User: The target is a transcriptional regulator from Streptomyces: MTEHQAVLVEAFLQPTRLKIVALLSGCASAQFRSVRDRLELSDSLLSKHVAGLRKEGLVAVHKSFVGGLPHTWLSLTCTGRTAFAGHVAALQKMAADVVWPEDKPATDSAP
The starting binder is a nanobody: QVQLQESGGGLVQAGGSLRLSCATSTHISSFYIMAWFRQAPGKEREFVAVLHIRVSVTDYANSVKNRFTISRDNAKNTVYLQMNSLKPEDTAVYYCAASDRGDGPREVEAYDNWGQGTQVTVSS

Co-folded model of the target and the binder:
């Protein structure tokens, strides 16, 4: 559907938002309370971060009824999944691009 | 007070290419999404392409995928639509749009800033 670039995503530099997105990346959707409990967050703190992620277009909120009771579901949008993959790729590239000069004399081992 | 100005439209033969530009009066990073829509005579305005500015993700209508590319130049506050392998069916007025929210990017209703449009005509 979409293509990512290996680019850090500012929204994911906030640790709680990164944890939410990483959790959601592993499933099609998850209940709000399941995410809340897994990440040990209050309702208000999770709701605040979800609102920000939703405004970015990265997370979707869906309501449903199970046995007549309302449930709130969270999922990554297609944009959110693509952005997360790009963020991870950017981190991997940063780690791979680190090259330090070798401290040893080069005469016996290098061209 | 944000203004969007499209340019680069014109007449081109089928198989040809055009690049549309959309210049903004503000930094494009102030928007969450910028998009291109098009409208042929007698038809509704339809989604063409979107760039999610803050996360650098693009999306395209199926009819233009692999032929059109949306991109940007932050220094010029400009978003582009590169249109290759043009077909007569691509003939339309192309509109640039922008929004300060990122949800619903394929919907006309998601956008509160629009340009005046630029005509693209593809002859056979």
């Amino acid at each position: 559907m979409t293509e990512h670039q290996a680019v850090l995503v500012e929204a994911f530099l906030q640790p709680t938002r990164l944890k939410i997105v990483a959790l959601l990346s592993g499933c099609a959707s998850a209940q709000f309370r399941s995410v809340r409990d897994r990440l040990e967050l209050s309702d208000s703190l999770l709701s605040k971060h979800v609102a920000g992620l939703r405004k970015e277009g990265l997370v979707a909120v869906h309501k449903s009824f199970v046995g007549g009771l309302p449930h709130t579901w969270l999922s990554l949008t297609c944009t959110g999944r693509t952005a997360f993959a790009g963020h991870v790729a950017a981190l991997q590239k940063m780690a791979a691009d680190v090259v330090w000069p070798e401290d040893k004399p080069a005469t016996d081992s290098a061209p | 007070q944000v203004q969007l100005q499209e340019s680069g439209g014109g007449l081109v033969q089928a198989g040809g290419s055009l690049r549309l530009s959309c210049a903004t009066s503000t930094h494009i990073s102030s928007f969450y999404i910028m998009a291109w829509f098009r409208q042929a005579p007698g038809k509704e305005r339809e989604f063409v392409a979107v760039l999610h500015i803050r996360v650098s993700v693009t999306d395209y209508a199926n009819s233009v995928k692999n032929r059109f590319t949306i991109s940007r130049d932050n220094a010029k506050n400009t978003v582009y639509l590169q249109m290759n392998s043009l077909k007569p069916e691509d003939t339309a007025v192309y509109y640039c749009a922008a929004s300060d929210r990122g949800d619903g990017p394929r919907e006309v209703e998601a956008y509160d800033n629009w340009g005046q449009g630029t005509q693209v005509t593809v002859s056979s």
How does it sit, numbering each chain sequentially?

Reply: Mostly through CDR2. The binder's His52 hydrogen-bonds to target Thr79, its Arg54 forms a salt bridge with target Glu56, and its Val55 and Val57 cover target Val9, Leu58, Thr79, Thr82 and Ala83. In CDR1, Tyr32 rests on target Lys55 and Glu56, while CDR3's Gly102 makes a backbone hydrogen bond with that lysine. All structures and effects here come from comparing computed predictions, not from measurements.

User: The binder's Thr58 grazes target Thr2 and Glu3, and its Asp103 grazes target Arg54, Lys55 and Gly57. Say whether p.Thr58Trp with p.Asp103Glu hurts or helps binding.

Reply: The pair is predicted to help, giving the best design so far. Trp58 lies along target Glu3, His4 and Gln5, hydrogen-bonding to Glu3, including backbone to backbone. Glu103 forms a salt bridge with target Arg54. Binder Ser56 and Asp59 gain hydrogen bonds to the backbones of target Gln5 and Met1. This design alone cannot divide the credit.

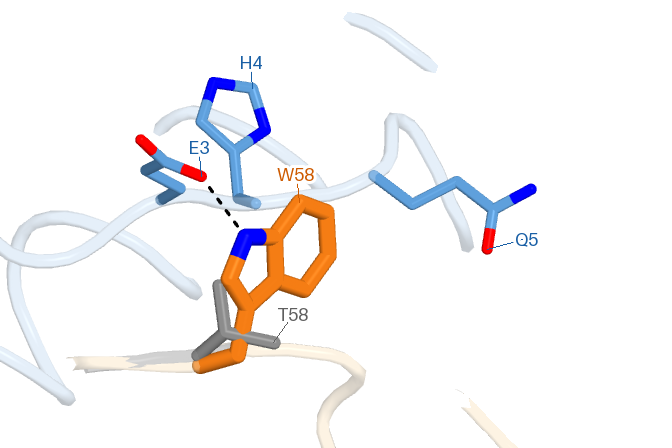
The p.Thr58Trp site, with the old side chain gray, the new one orange, and target Glu3, His4 and Gln5 blue. The close-ups each come from a single predicted structure, whose polar contacts are dashed; the discussion ignores those that don't recur across predictions.

User: Briefly: p.Gly102Tyr, at the glycine bonded to target Lys55, and binding?

Reply: It is predicted to impair binding severely. No reliable pose emerges, perhaps because the ring cannot fit so near the target's backbone.

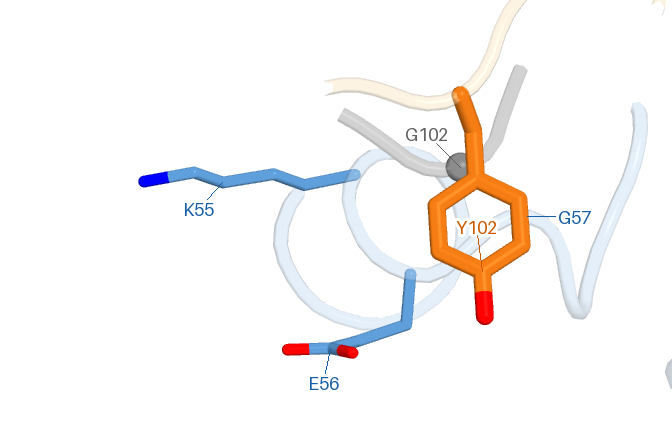
Mutation p.Gly102Tyr beside target Lys55, Glu56 and Gly57.

User: Binder Ser56 bonds to target Gln5's backbone, and Val57 touches target Thr2, Thr79, Thr82 and Ala83. Is p.Ser56Gly with p.Val57Ile harmful or helpful?

Reply: Harmful, by prediction. Ile57 keeps those contacts and adds target His4, but Gly56 loses the backbone bond. Glycine may loosen the loop, though either mutation could be responsible.

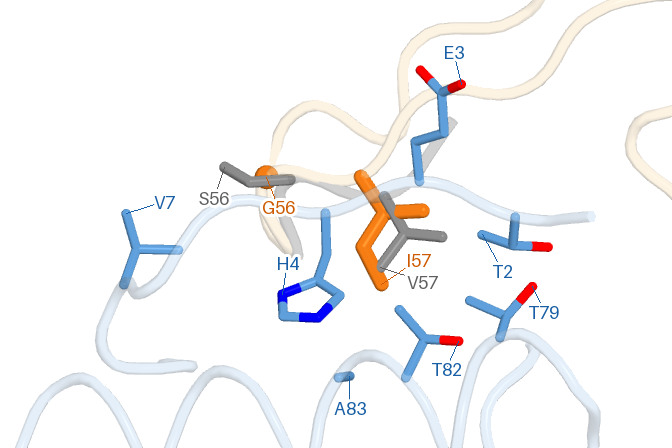
Mutations p.Ser56Gly and p.Val57Ile near target Thr2, His4, Val7, Thr79, Thr82 and Ala83.

User: Say whether p.Ser56His alone, at that same Gln5-bonded serine, hurts or helps.

Reply: It helps in the model and becomes the best design so far. His56 keeps the backbone bond and settles against target Val7, so its ring probably covers nonpolar surface that serine leaves open.

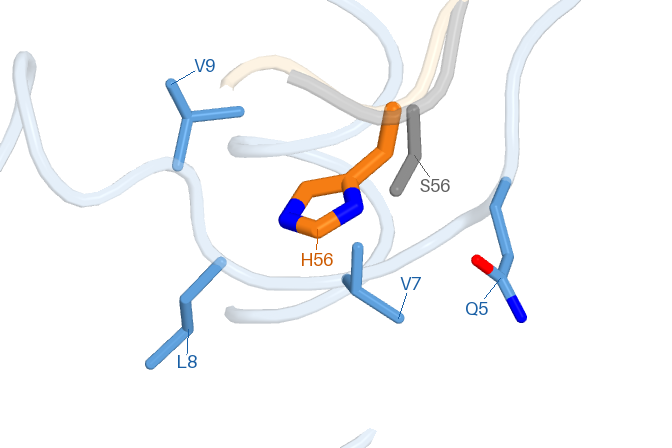
Mutation p.Ser56His beside target Gln5, Val7, Leu8 and Val9.

User: Briefly: p.Gly102Asn, at the backbone link to target Lys55?

Reply: It impairs predicted binding. Asn102 keeps that link, bonds to target Glu56's backbone and touches target Gly57. However, binder His52 and Asp59 lose hydrogen bonds to target Thr79 and Thr2, and Glu103 loses its packing on target Arg54. Accommodating the side chain seems to shift the binder.

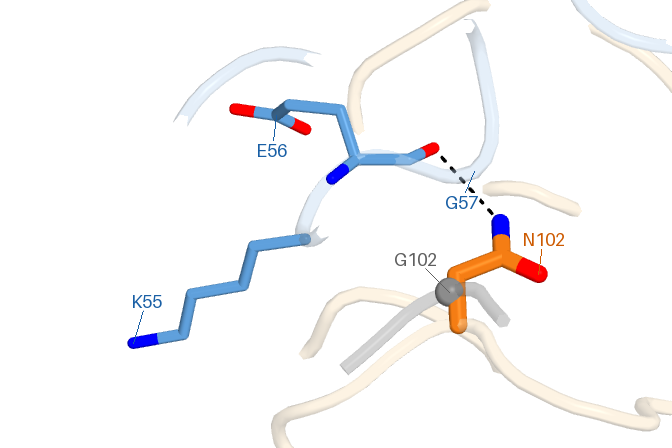
Mutation p.Gly102Asn beside target Lys55, Glu56 and Gly57.

User: Arg106 in CDR3 has no lasting target contact. Is p.Arg106Lys harmful or helpful?

Reply: Neither; the prediction is roughly neutral, so arginine stays. Lysine also finds no steady partner, and losing binder Asp59's bond to target Thr2 apparently matters little.

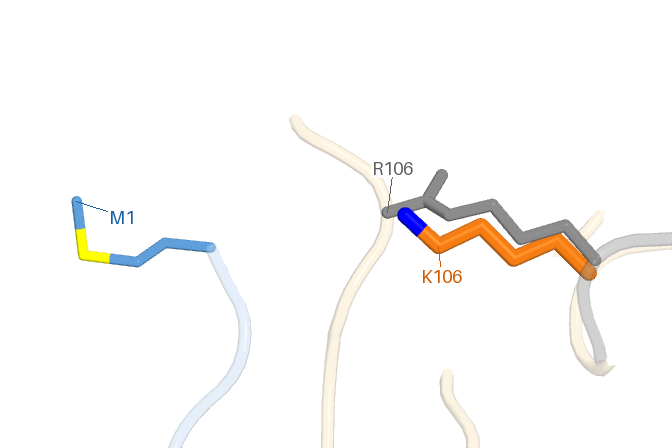
Mutation p.Arg106Lys, shown with target Met1.

User: Binder Arg54 lies against target Glu56 in a salt bridge. Say whether p.Arg54Thr hurts or helps.

Reply: It is expected to hurt. Threonine still hydrogen-bonds to Glu56, but a short, neutral side chain likely cannot replace arginine's charge and packing.

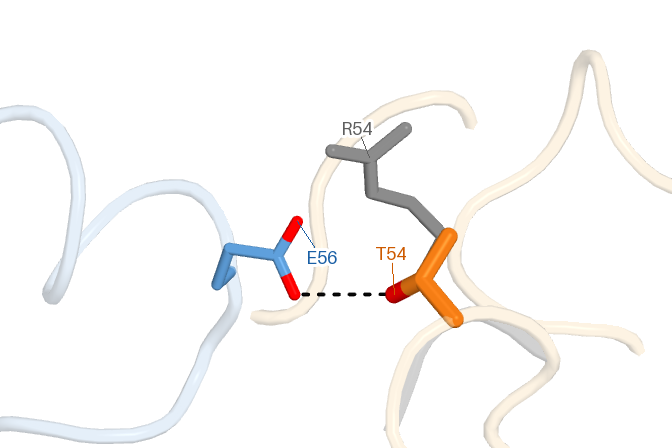
Mutation p.Arg54Thr beside target Glu56.

User: Briefly: p.Tyr32Pro, where the binder's ring rests on target Lys55 and Glu56?

Reply: No appreciable effect is predicted, and it is not kept. Proline touches both residues, suggesting the aromatic ring is dispensable. Binder Arg54 also comes near the like-charged target Lys55.

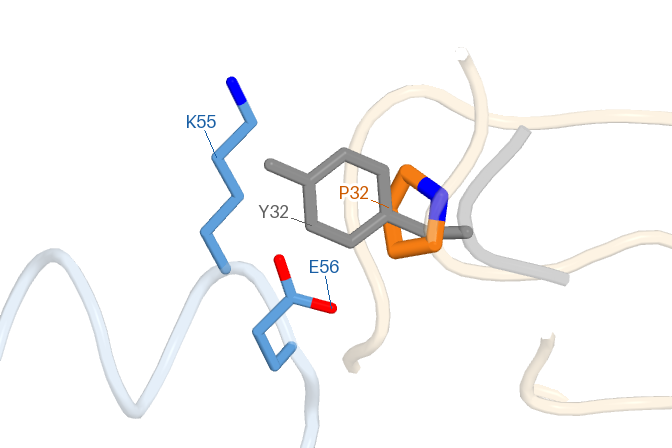
Mutation p.Tyr32Pro beside target Lys55 and Glu56.

User: Both that tyrosine and binder Arg54 touch target Glu56. Is p.Tyr32Phe with p.Arg54Gln harmful or helpful?

Reply: The model finds it harmful. Phe32 packs as tyrosine does, but Gln54 only brushes target Val9 and Glu56, and binder His52 loses its bond to target Thr79. The missing salt bridge is a plausible cause, though the pair does not isolate it.

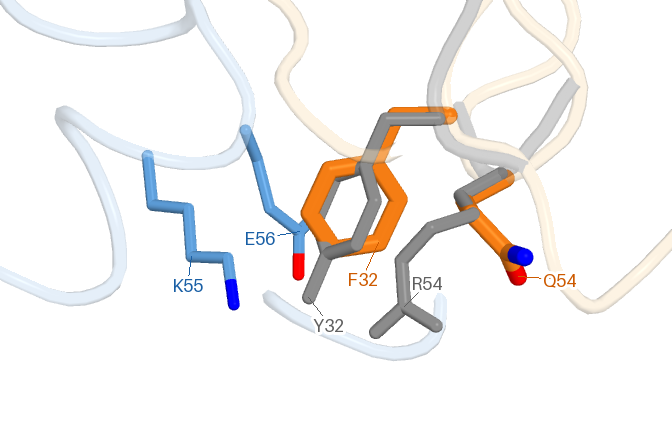
Mutations p.Tyr32Phe and p.Arg54Gln near target Lys55 and Glu56.

User: Say whether p.Gly102Arg hurts or helps at the backbone contact with target Lys55.

Reply: It is predicted to hurt badly, leaving no dependable pose. Crowding is a likely reason, and nearby target Arg54 and Lys55 may also repel the charge.

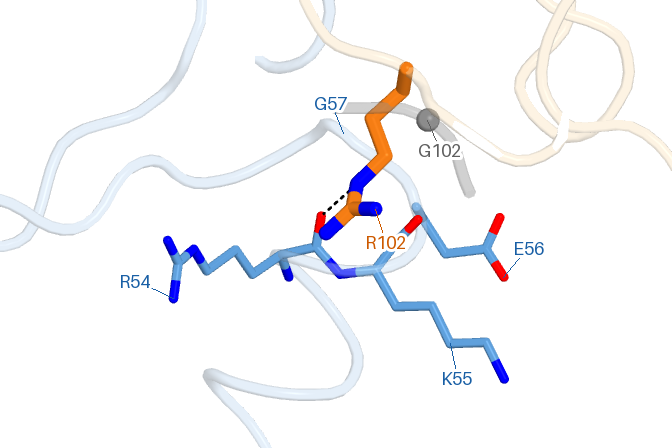
Mutation p.Gly102Arg beside target Arg54, Lys55, Glu56 and Gly57.

User: Briefly: p.Gly102Ile, at that same contact?

Reply: It greatly impairs modelled binding. Ile102 touches target Gly57 but loses the Lys55 bond, and the binder's His52, Asp59 and Glu103 lose the same contacts as with asparagine. Aromatic, polar, charged and aliphatic replacements all fare worse, suggesting a need for glycine's small size or backbone freedom.

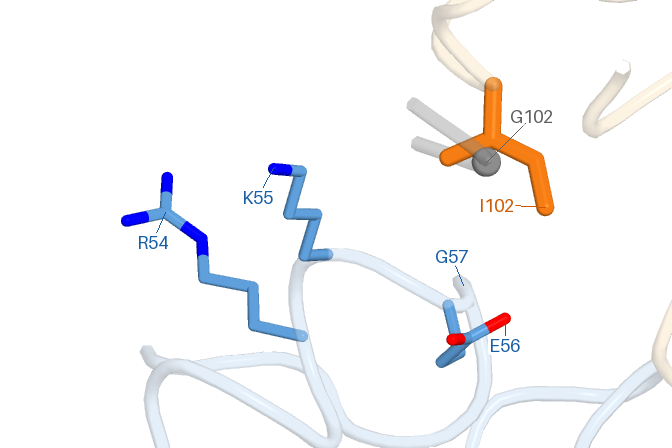
Mutation p.Gly102Ile beside target Arg54, Lys55, Glu56 and Gly57.

User: Binder His56 bonds to target Gln5 and leans on target Val7. Is p.His56Asp harmful or helpful?

Reply: Very harmful, according to the prediction. Asp56 still touches Val7, but the backbone bond is gone. A carboxylate probably sits poorly against this nonpolar surface.

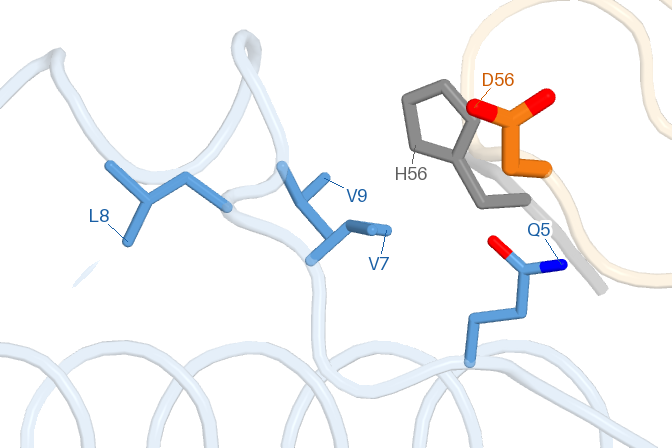
Mutation p.His56Asp beside target Gln5, Val7, Leu8 and Val9.

User: Say whether p.Tyr32Arg, replacing the ring on target Lys55 and Glu56, hurts or helps.

Reply: Neither, as computed, so it is not carried forward. Arg32 forms a salt bridge with Glu56, but binder Arg54 loses its own, which looks like an even trade. Arg32 also sits near the positive Lys55, which binder Arg101 now touches.

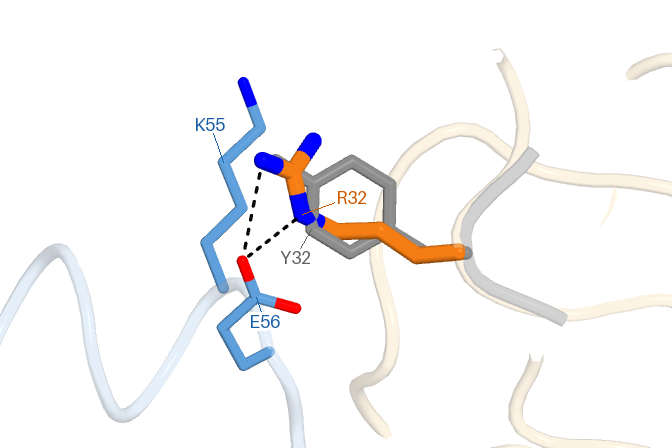
Mutation p.Tyr32Arg beside target Lys55 and Glu56.

User: Binder Val55 nestles against target Val9, Leu58 and Ala83. Briefly: p.Val55Thr and binding?

Reply: It impairs binding in the model. Thr55 loses Ala83, and binder Arg54 stops packing against target Glu56. Threonine has nearly valine's shape, so the likely cost is a hydroxyl in a hydrophobic patch.

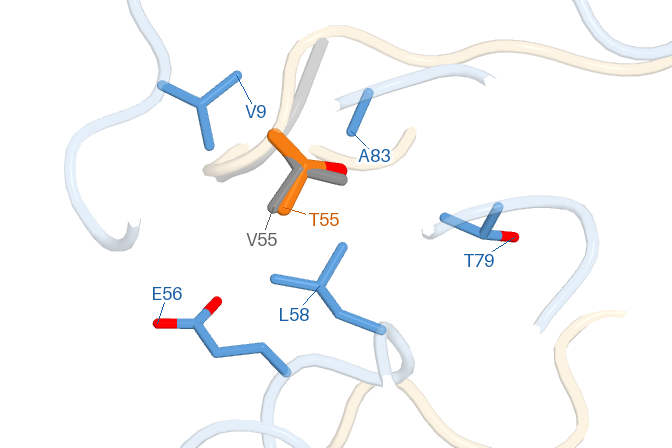
Mutation p.Val55Thr among target Val9, Glu56, Leu58, Thr79 and Ala83.

User: Binder Val57 covers target Thr2, Thr79, Thr82 and Ala83. Is p.Val57Asn harmful or helpful?

Reply: It is predicted to be very harmful. Asn57 hydrogen-bonds to target Thr79 and Thr82 and touches Glu3 and His4. Yet both it and binder Val55 lose target Ala83, binder His52 loses its hydrogen bond, and binder Arg54 loses packing. New polar bonds apparently cannot replace the nonpolar fit.

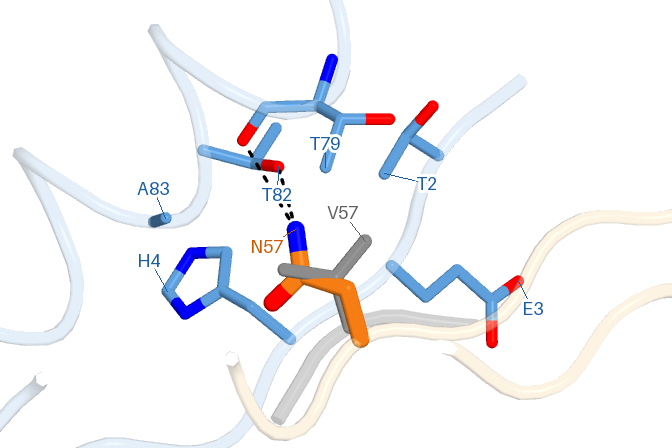
Mutation p.Val57Asn among target Thr2, Glu3, His4, Thr79, Thr82 and Ala83.

User: Binder His52 rests on target Thr79 and hydrogen-bonds to it. Say whether p.His52Thr hurts or helps.

Reply: It hurts predicted binding greatly. Thr52 hardly reaches Thr79, probably being too short, and binder Asp59 loses its bond to target Thr2.

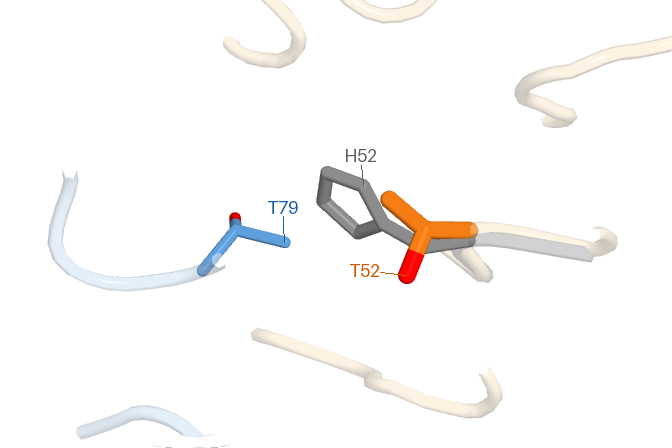
Mutation p.His52Thr beside target Thr79.

User: Binder Glu103 lies against target Arg54 in a salt bridge. Briefly: the reversion p.Glu103Asp?

Reply: Essentially no effect is computed, and glutamate stays. Aspartate keeps the bridge with less packing, while binder Arg101 picks up target Lys55. Either acid seems to serve, which suggests Trp58 supplies most of the first design's gain.

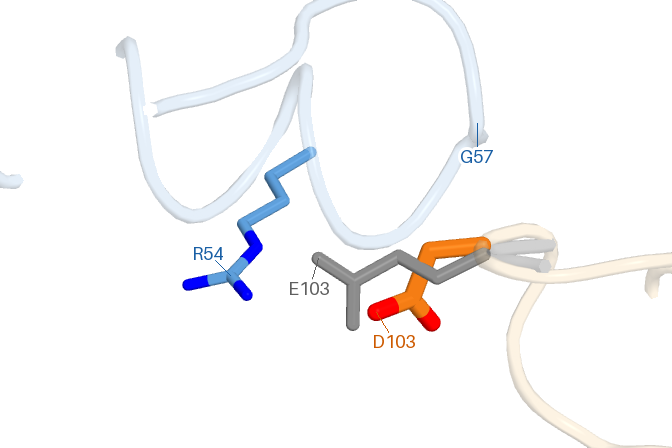
Mutation p.Glu103Asp beside target Arg54 and Gly57.

User: Is p.Tyr32Ala, removing the ring from target Lys55 and Glu56, harmful or helpful?

Reply: Helpful, by prediction, making this the best design so far. Ala32 only skims both residues. Binder Arg101 gains contact with Lys55, while binder Arg54 loses packing on Glu56 and Asp59 loses its bond to target Thr2. These contacts do not explain the gain, since the Arg101 contact also appears in neutral designs.

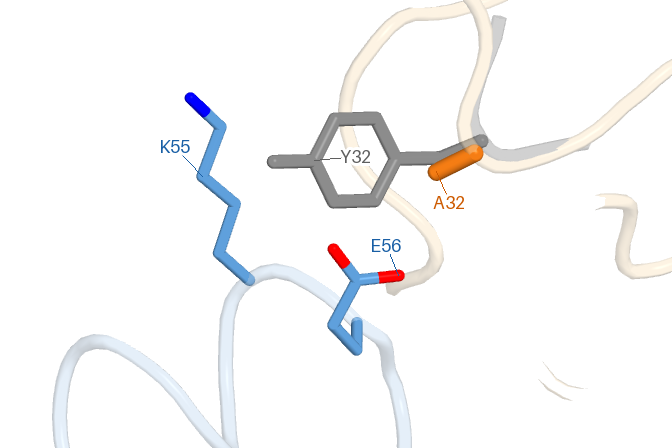
Mutation p.Tyr32Ala beside target Lys55 and Glu56.

User: Val108 in CDR3 makes no persistent target contact. Say whether p.Val108Pro hurts or helps.

Reply: Neither, in the model, so valine stays. Proline likewise makes no steady contact, probably because the position lies outside the interface.

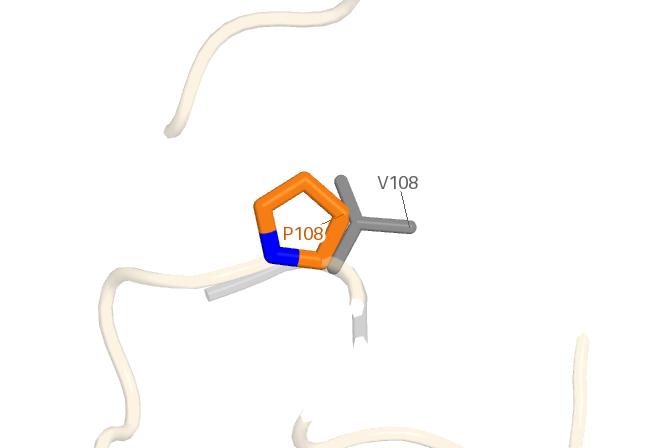
Mutation p.Val108Pro, with no target residue close enough to draw.

User: Which design is best overall?

Reply: The one carrying p.Tyr32Ala, p.Ser56His, p.Thr58Trp and p.Asp103Glu. It has a confidently modelled interface and is predicted to bind far better than the start.
Its sequence is: QVQLQESGGGLVQAGGSLRLSCATSTHISSFAIMAWFRQAPGKEREFVAVLHIRVHVWDYANSVKNRFTISRDNAKNTVYLQMNSLKPEDTAVYYCAASDRGEGPREVEAYDNWGQGTQVTVSS

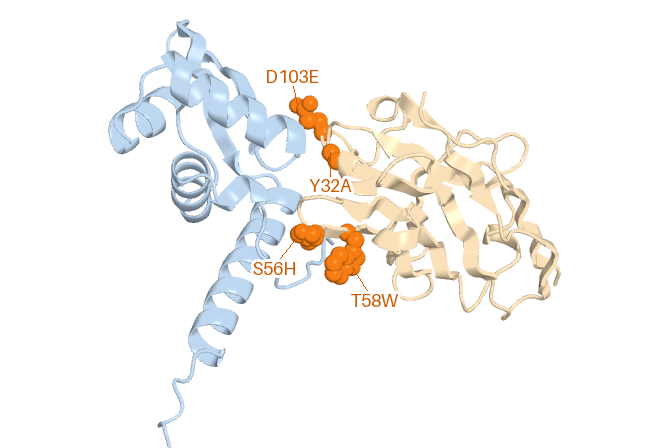
The final complex, with the target pale blue, the binder pale orange and the changed side chains as orange spheres.

User: What does this target want from a binder?

Reply: The predictions favor a CDR2 that runs along the target's N-terminal segment, with backbone bonds from binder His56 and Trp58 to target Gln5 and Glu3, and their rings lying against that stretch. They favor nonpolar valines at binder positions 55 and 57, over the patch around target Val9, Leu58 and Ala83, and histidine at 52 to reach target Thr79.

Alongside, they favor complementary charges: binder Arg54 for target Glu56, and an acid at binder 103 for target Arg54. Glycine at 102 preserves the backbone approach to target Lys55. Position 32 is tolerant, with alanine doing best, and the changes at 106 and 108 make little difference.

The predictions argue against side chains at binder 102, polar replacements at 55 or 57, aspartate at 56, and shortening His52 or neutralizing the binder's Arg54.